# Replacements in a designed minibinder for cysteine proteinase inhibitor 5

## Sequences and site

The target was cysteine proteinase inhibitor 5 from *Phtheirospermum japonicum*, shown here as a sequence that may be one domain of the protein. The binder was a 75-residue helical minibinder.

Target sequence: MGGSKIVGGWQPIKNLTDPSVVKIANFAVAEHNQEPKATKLEFVSIISGERQVVAGLNYKLVISATESGSKSTKPDYYSTTVYEKSWEKLLKLISFQKLLKN

Starting binder sequence: NNENFALMSRAEKLRALREKRRKMLGLRLNIAIFRRELRKVKSASGRADLRALIRMAKSLYRQDKRDFREILAVL

Inhibitors of this family, the cystatins, block papain-like cysteine proteases. The site combined three parts of the target: an N-terminal loop from Ser4 to Gln11, a strand-and-loop stretch from Arg51 to Leu57, and a short helical patch at Ser86, Trp87 and Glu88. The binder met it with helices 2 and 3. In helix 2, Asn30 and Phe34 lay against the target's Val53 and Ala55, and Glu37 reached Trp87. In helix 3, Asp49, Leu50, Leu53, Met56 and Leu60 ran from Ser86 to Gln11.

All structures were modelled, and each effect on binding is a computed judgement drawn from how a structure prediction model rated the interface; nothing was measured. Each step was compared with the reference, meaning the best design up to that point.

## The Trp87 patch and helix 3

The first step was Leu53 to Val. In the starting design, Leu53 of the binder sat against the target's Leu57 and Trp87. The Val53 design was expected to be a weaker binder. Val53 still met both target residues, but Glu37 of the binder no longer packed against Trp87. The shorter side chain probably filled the space less well.

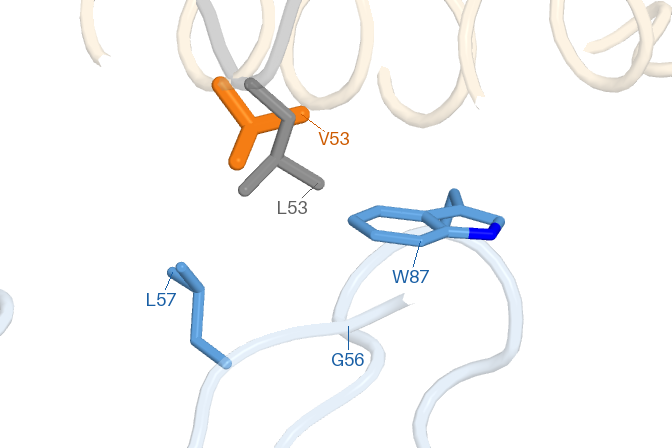
Leu53 to Val, with the old side chain in gray, the new one in orange, and the target's Gly56, Leu57 and Trp87 in blue. Throughout, dashed lines are the polar contacts of just the one model drawn; the discussion ignores those that don't recur across predictions.

Next came Glu37 to Arg. Glu37 hydrogen-bonded to the target's Trp87 and lay against it, with the like charge of Glu88 close by. Despite that neighbor, the Arg37 design was expected to be a much weaker binder. Arg37 kept the packing on Trp87 but not the hydrogen bond, whose loss may have contributed.

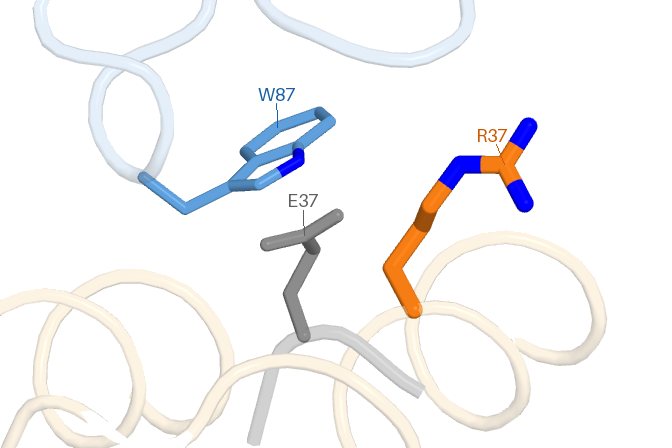
Glu37 to Arg beside the target's Trp87.

The following step was Ala57 to Ser, in helix 3. Ala57 had no steady contact with the target, yet a much weaker binder was predicted. The model did not settle on a reliable placement for Ser57, so there were no new contacts to interpret. The old contacts do not explain the size of the loss.

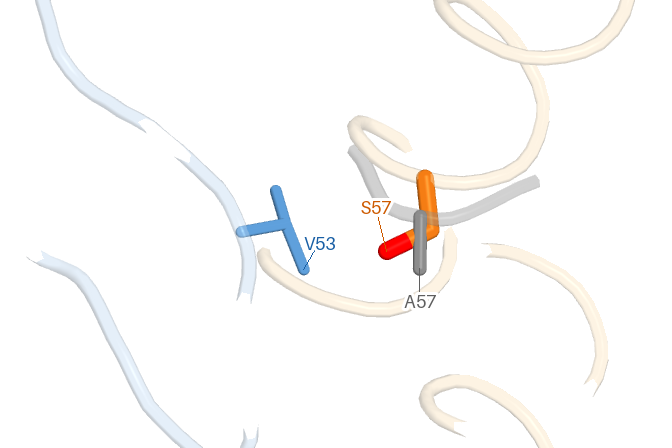
Ala57 to Ser, with the target's Val53.

Asp49 to Asn was then tried. Asp49 packed against the target's Ser86 and hydrogen-bonded to it. Predicted binding was essentially unchanged, and the reference stayed as it was. Asn49 still packed on Ser86 and hydrogen-bonded to its backbone, while the binder's Leu29 gained contact with the target's Ile6. The retained polar contact is a plausible reason for the small effect.

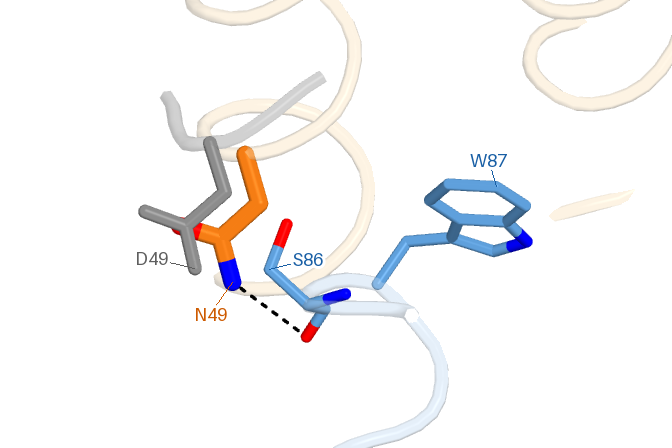
Asp49 to Asn, with the target's Ser86 and Trp87.

Position 37 was revisited with Glu37 to Met, again replacing a residue that both packed on and hydrogen-bonded to the target's Trp87. This design, too, was expected to be a weaker binder. Met37 kept the packing but, like Arg37, made no hydrogen bond; the one from Asp49 to Ser86 also disappeared. Losing polar contacts probably mattered more than keeping a greasy surface on Trp87.

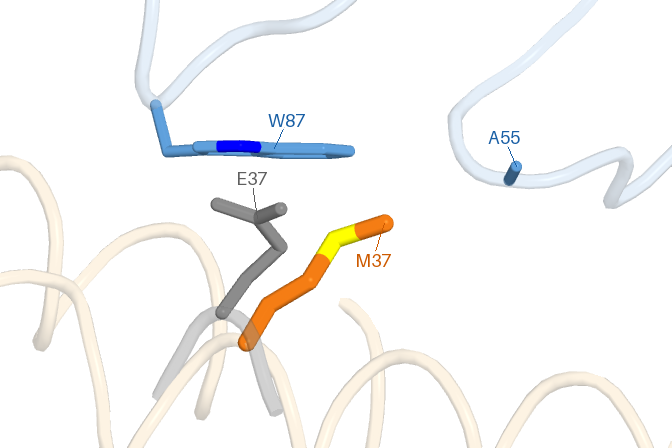
Glu37 to Met, with the target's Ala55 and Trp87.

## The N-terminal loop, Ile6 to Gly9

Leu27 to Tyr moved attention to helix 2. Leu27 had no steady contact with the target. The Tyr27 design was expected to be a stronger binder, and it became the new reference. Tyr27 packed against the target's Gly8 and Val53 and hydrogen-bonded to the backbone of Gly9. A larger aromatic side chain with a polar end likely suited this mix of surfaces.

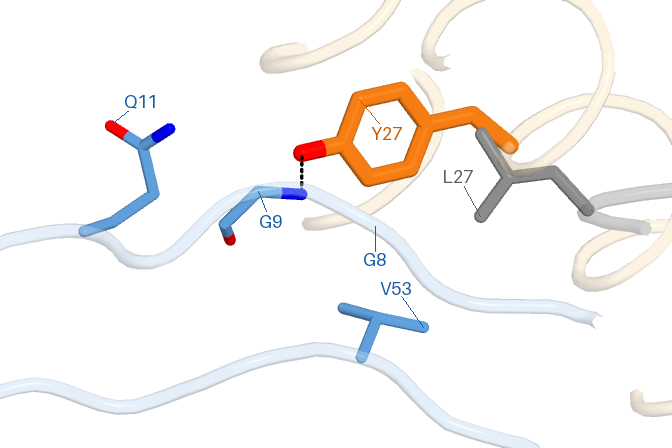
Leu27 to Tyr, with the target's Gly8, Gly9, Gln11 and Val53.

With Tyr27 in place, the next replacement was Leu29 to Thr. Leu29 packed against the target's Ile6. The predicted result was a much weaker binder. Thr29 made only marginal contact with Ile6, probably because it is smaller and more polar. Elsewhere, Asn30 exchanged its hydrogen bond to the backbone of Ala55 for one to Val54, which it also packed against, and the binder's Val41 gained contact with Trp87. These gains evidently did not compensate.

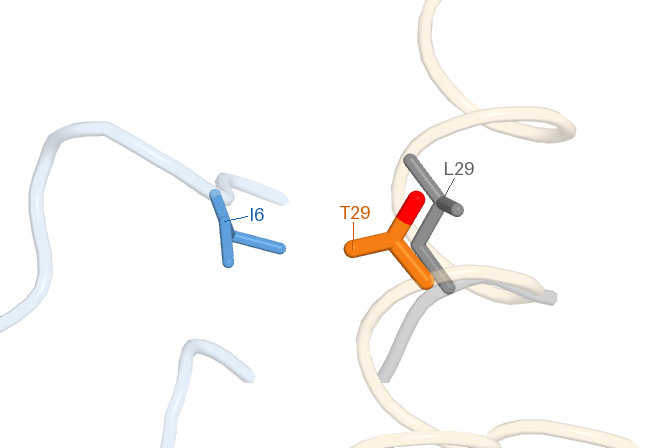
Leu29 to Thr beside the target's Ile6.

## Helix 3 between Leu57 and Ser86

Leu53 to Tyr returned to the residue packed between the target's Leu57 and Trp87. The outcome was a weaker predicted binder, even though Tyr53 made more contacts: it packed on Gly56, Leu57 and Trp87 and hydrogen-bonded to Glu84 and Ser86, including the backbone of Ser86. Met56 of the binder also gained contact with Leu57. The contacts alone do not explain the loss; the bulk of the ring may have been poorly tolerated.

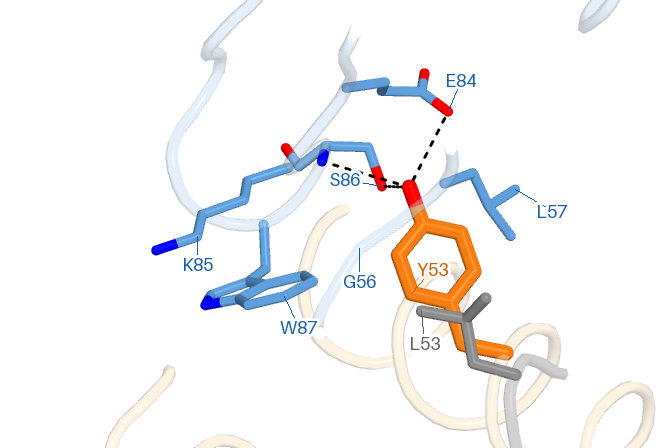
Leu53 to Tyr, with the target's Gly56, Leu57, Glu84, Lys85, Ser86 and Trp87.

The same leucine, with the same two target neighbors, was then replaced in Leu53 to Met. This design was expected to be a stronger binder and became the reference, now carrying Tyr27 and Met53. Met53 packed on Gly56 as well as Leu57 and Trp87. There was a cost: Phe34 lost its contact with Gly56, and Glu37 lost both its hydrogen bond to and its packing on Trp87. A long, flexible, nonpolar side chain may fit here better than a shorter or a bulkier one.

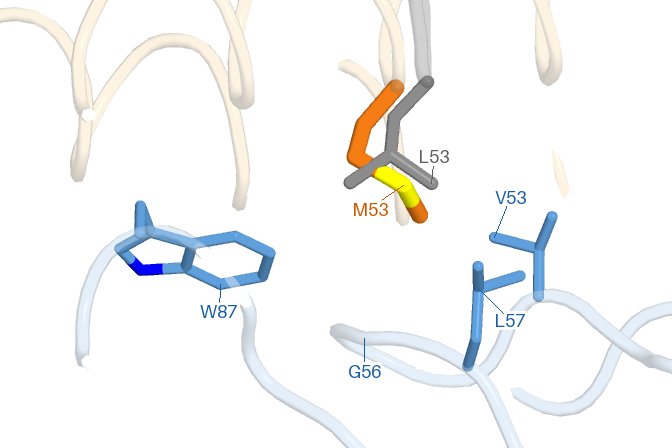
Leu53 to Met, with the target's Val53, Gly56, Leu57 and Trp87.

Asp49 to Asn was repeated in this new setting, where Asp49 hydrogen-bonded to the target's Ser86 and packed on both Ser86 and Trp87. Here the design was expected to be a much weaker binder. Asn49 kept the packing and hydrogen-bonded to the backbone of Ser86, and Glu37 regained its packing on Trp87. The contacts do not show why a replacement that was nearly neutral earlier was now so costly, although the loss of negative charge is one possibility.

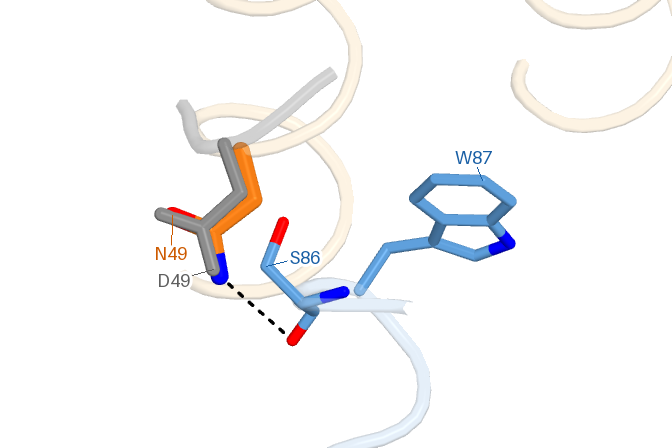
Asp49 to Asn in the later design, with the target's Ser86 and Trp87.

## The central stretch, Val53 to Ala55

Asn30 to Gln lengthened a side chain at the middle of helix 2. Asn30 packed on the target's Val53 and hydrogen-bonded to the backbone of Ile6 and Ala55. A much weaker binder was predicted, although Gln30 kept all of these contacts and added Val54. The losses lay nearby in the binder: Arg22 lost a hydrogen bond to the backbone of Val7, Leu29 its contact with Lys5, and Ile33 its contact with Ala55. The extra length may have disturbed the fit of the helix.

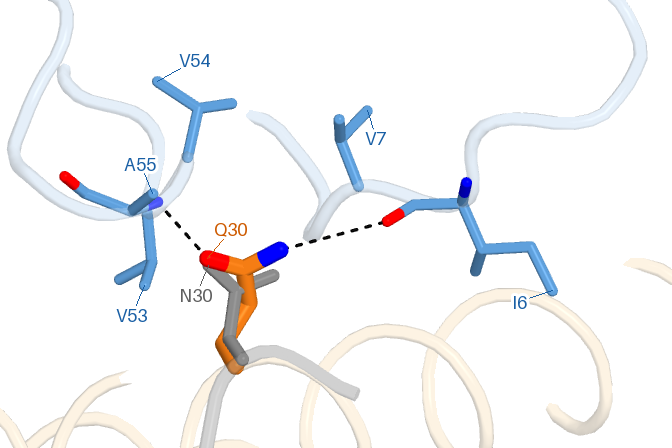
Asn30 to Gln, with the target's Ile6, Val7, Val53, Val54 and Ala55.

Phe34 to Tyr was the next step. Phe34 packed against the target's Val53, Ala55 and Trp87. The Tyr34 design was expected to be a much weaker binder. Tyr34 kept Ala55 and Trp87 but lost Val53, and Ile33 lost Ala55. The added hydroxyl was probably unwelcome on such a nonpolar surface.

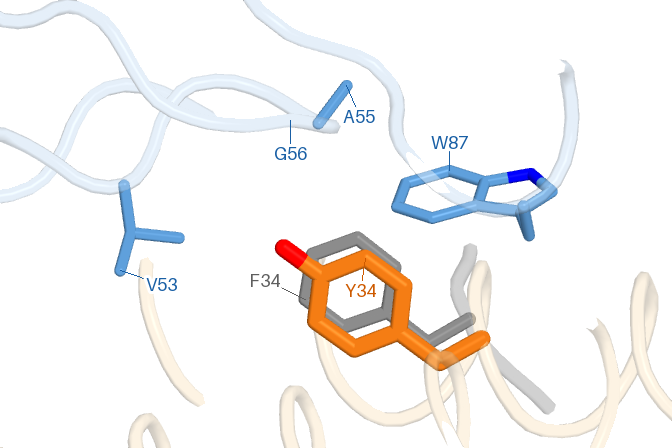
Phe34 to Tyr, with the target's Val53, Ala55, Gly56 and Trp87.

Met56 to Arg changed the helix 3 residue that packed on the target's Val53. Predicted binding fell sharply, and the model gave no dependable position for Arg56 from which contacts could be read. Putting a positive charge where a nonpolar side chain had met a valine is a likely reason.

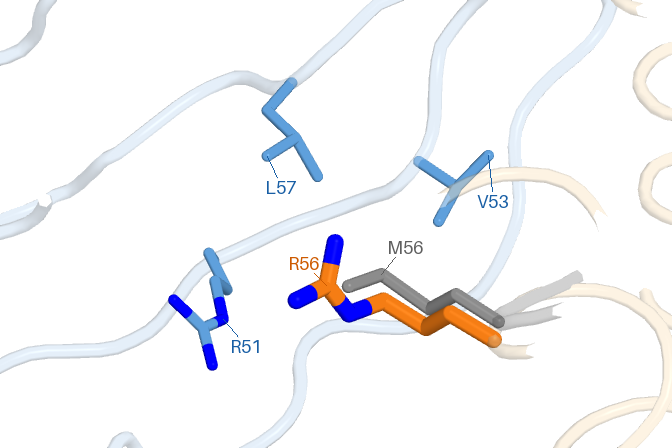
Met56 to Arg, with the target's Arg51, Val53 and Leu57.

A second replacement at position 34, Phe34 to Trp, tested a larger aromatic ring against the target's Val53, Ala55 and Trp87. It, too, was expected to be a much weaker binder. Trp34 could not be placed with confidence, so its contacts remain unknown, but the larger ring may simply have been too big for the space.

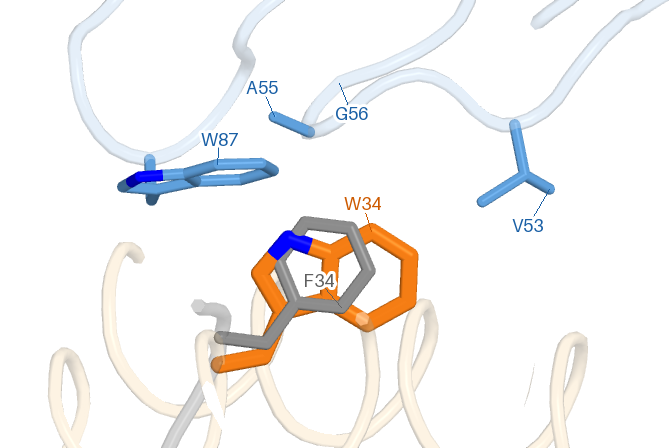
Phe34 to Trp, with the target's Val53, Ala55, Gly56 and Trp87.

## The start of helix 2 along the N-terminal loop

Arg22 to Tyr altered a residue that hydrogen-bonded to the backbone of the target's Val7. The design was expected to be a weaker binder. Tyr22 only grazed Lys5 and made no hydrogen bond, while Leu29 lost its packing on Lys5. The missing polar contact probably contributed.

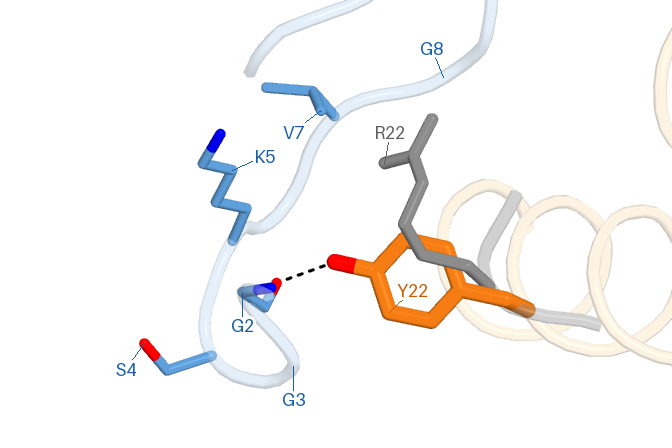
Arg22 to Tyr, with the target's Gly2, Gly3, Ser4, Lys5, Val7 and Gly8.

Tyr27 to Ala removed the side chain introduced earlier, which packed on the target's Gly8 and Val53 and hydrogen-bonded to the backbone of Gly9. A much weaker binder was predicted. Ala27 had no steady contact with the target, and hydrogen bonds from Arg22 to Val7 and from Asn30 to Ile6 were lost, as was Leu29's contact with Lys5. Ala is too small to replace what Tyr27 supplied.

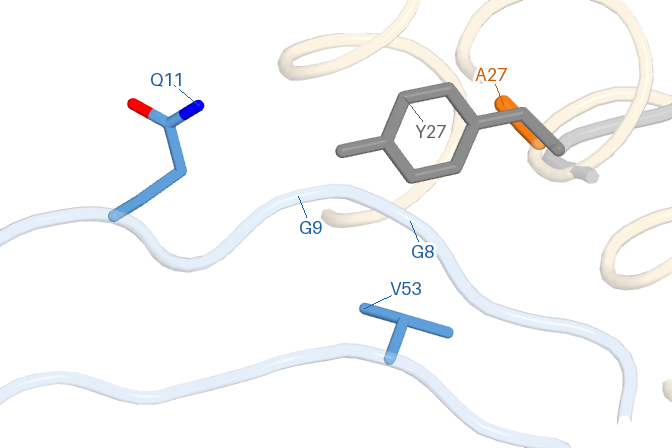
Tyr27 to Ala, with the target's Gly8, Gly9, Gln11 and Val53.

The next step was Lys23 to Thr. Lys23 lay against the target's Gly9. The Thr23 design was expected to be a stronger binder and was carried forward as the reference, alongside Tyr27 and Met53. Thr23 packed on Gly8 instead, and Glu37 recovered its packing on Trp87. A smaller, uncharged side chain may sit more comfortably beside the glycines.

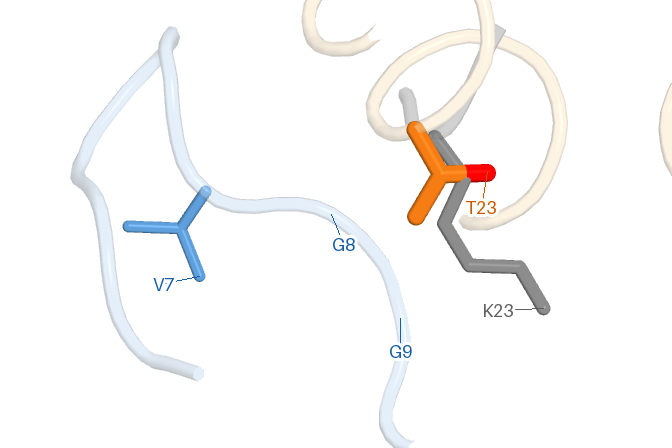
Lys23 to Thr, with the target's Val7, Gly8 and Gly9.

In this reference, Arg22 hydrogen-bonded to the backbone of both Ser4 and Val7 of the target, and Arg22 to Phe was tried. The prediction was a weaker binder. Phe22 made only slight contact with Ser4, Lys5 and Val7, and Leu29 again lost Lys5. Phe cannot form the side-chain hydrogen bonds that Arg22 made.

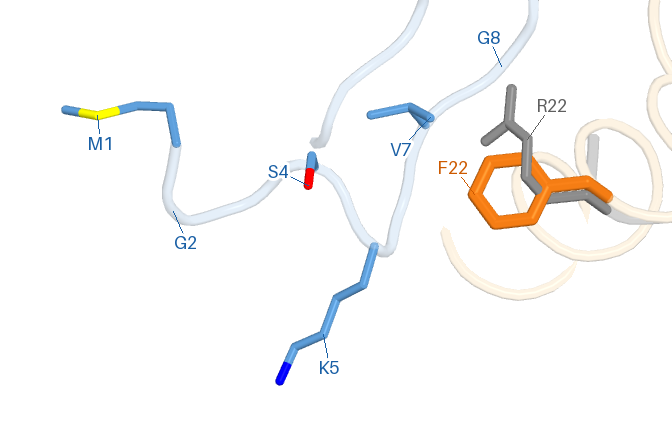
Arg22 to Phe, with the target's Met1, Gly2, Ser4, Lys5, Val7 and Gly8.

Leu25 to Tyr replaced a residue with only a slight touch on the target's Lys5. Predicted binding was about the same, so the reference was kept. Tyr25 packed properly on Lys5, but Glu37 lost its packing on Trp87; the gain and the loss may have offset each other.

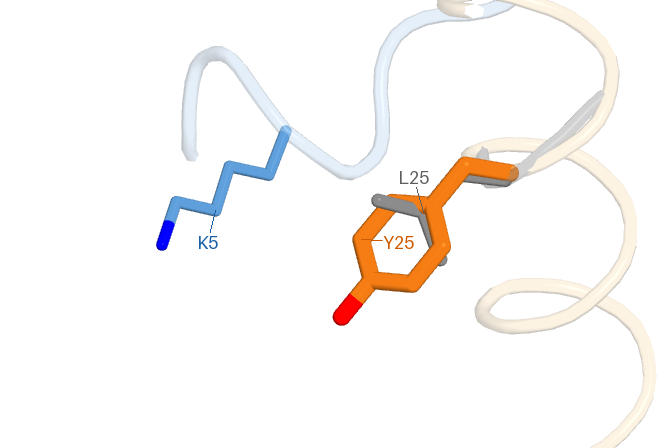
Leu25 to Tyr beside the target's Lys5.

The best design overall therefore carried three replacements, Lys23 to Thr, Leu27 to Tyr and Leu53 to Met, and was expected to be a much stronger binder than the starting design.

Final binder sequence: NNENFALMSRAEKLRALREKRRTMLGYRLNIAIFRRELRKVKSASGRADLRAMIRMAKSLYRQDKRDFREILAVL

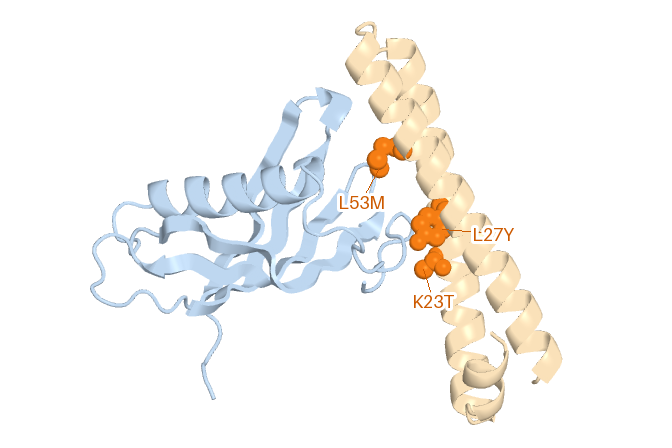
The whole final complex, with the target in pale blue, the binder in pale orange, and the side chains that differ from the start as orange spheres.

## What this target wants from a binder

The predictions favored a binder that spans all three parts of the site. Along the target's N-terminal loop, they favored Tyr at position 27, where both Leu and Ala were predicted to be worse, and a hydrogen-bonding Arg at position 22, where neither aromatic replacement held up. Nonpolar Leu29 was preferred to Thr against Ile6, and small Thr23 to Lys beside the glycines.

At the center, Phe34 suited the surface formed by Val53, Ala55 and Trp87 better than Tyr or Trp. Asn30 was preferred to the longer Gln, and nonpolar Met56 to charged Arg. Around Leu57 and Trp87, Met53 was favored over Leu, Val and Tyr, which argues for length and flexibility without a bulky ring.

Two positions call for caution. Glu37 was preferred to Arg and Met when it hydrogen-bonded to Trp87, but the final model lacks that bond, so its role there is less certain. Asp49 was preferred to Asn only in the later setting, which shows that a replacement's predicted effect can depend on the rest of the design. What the predictions most clearly disfavored was added charge or polarity at the nonpolar center, loss of the hydrogen bonds to the N-terminal loop, and the assumption that more contacts mean better binding.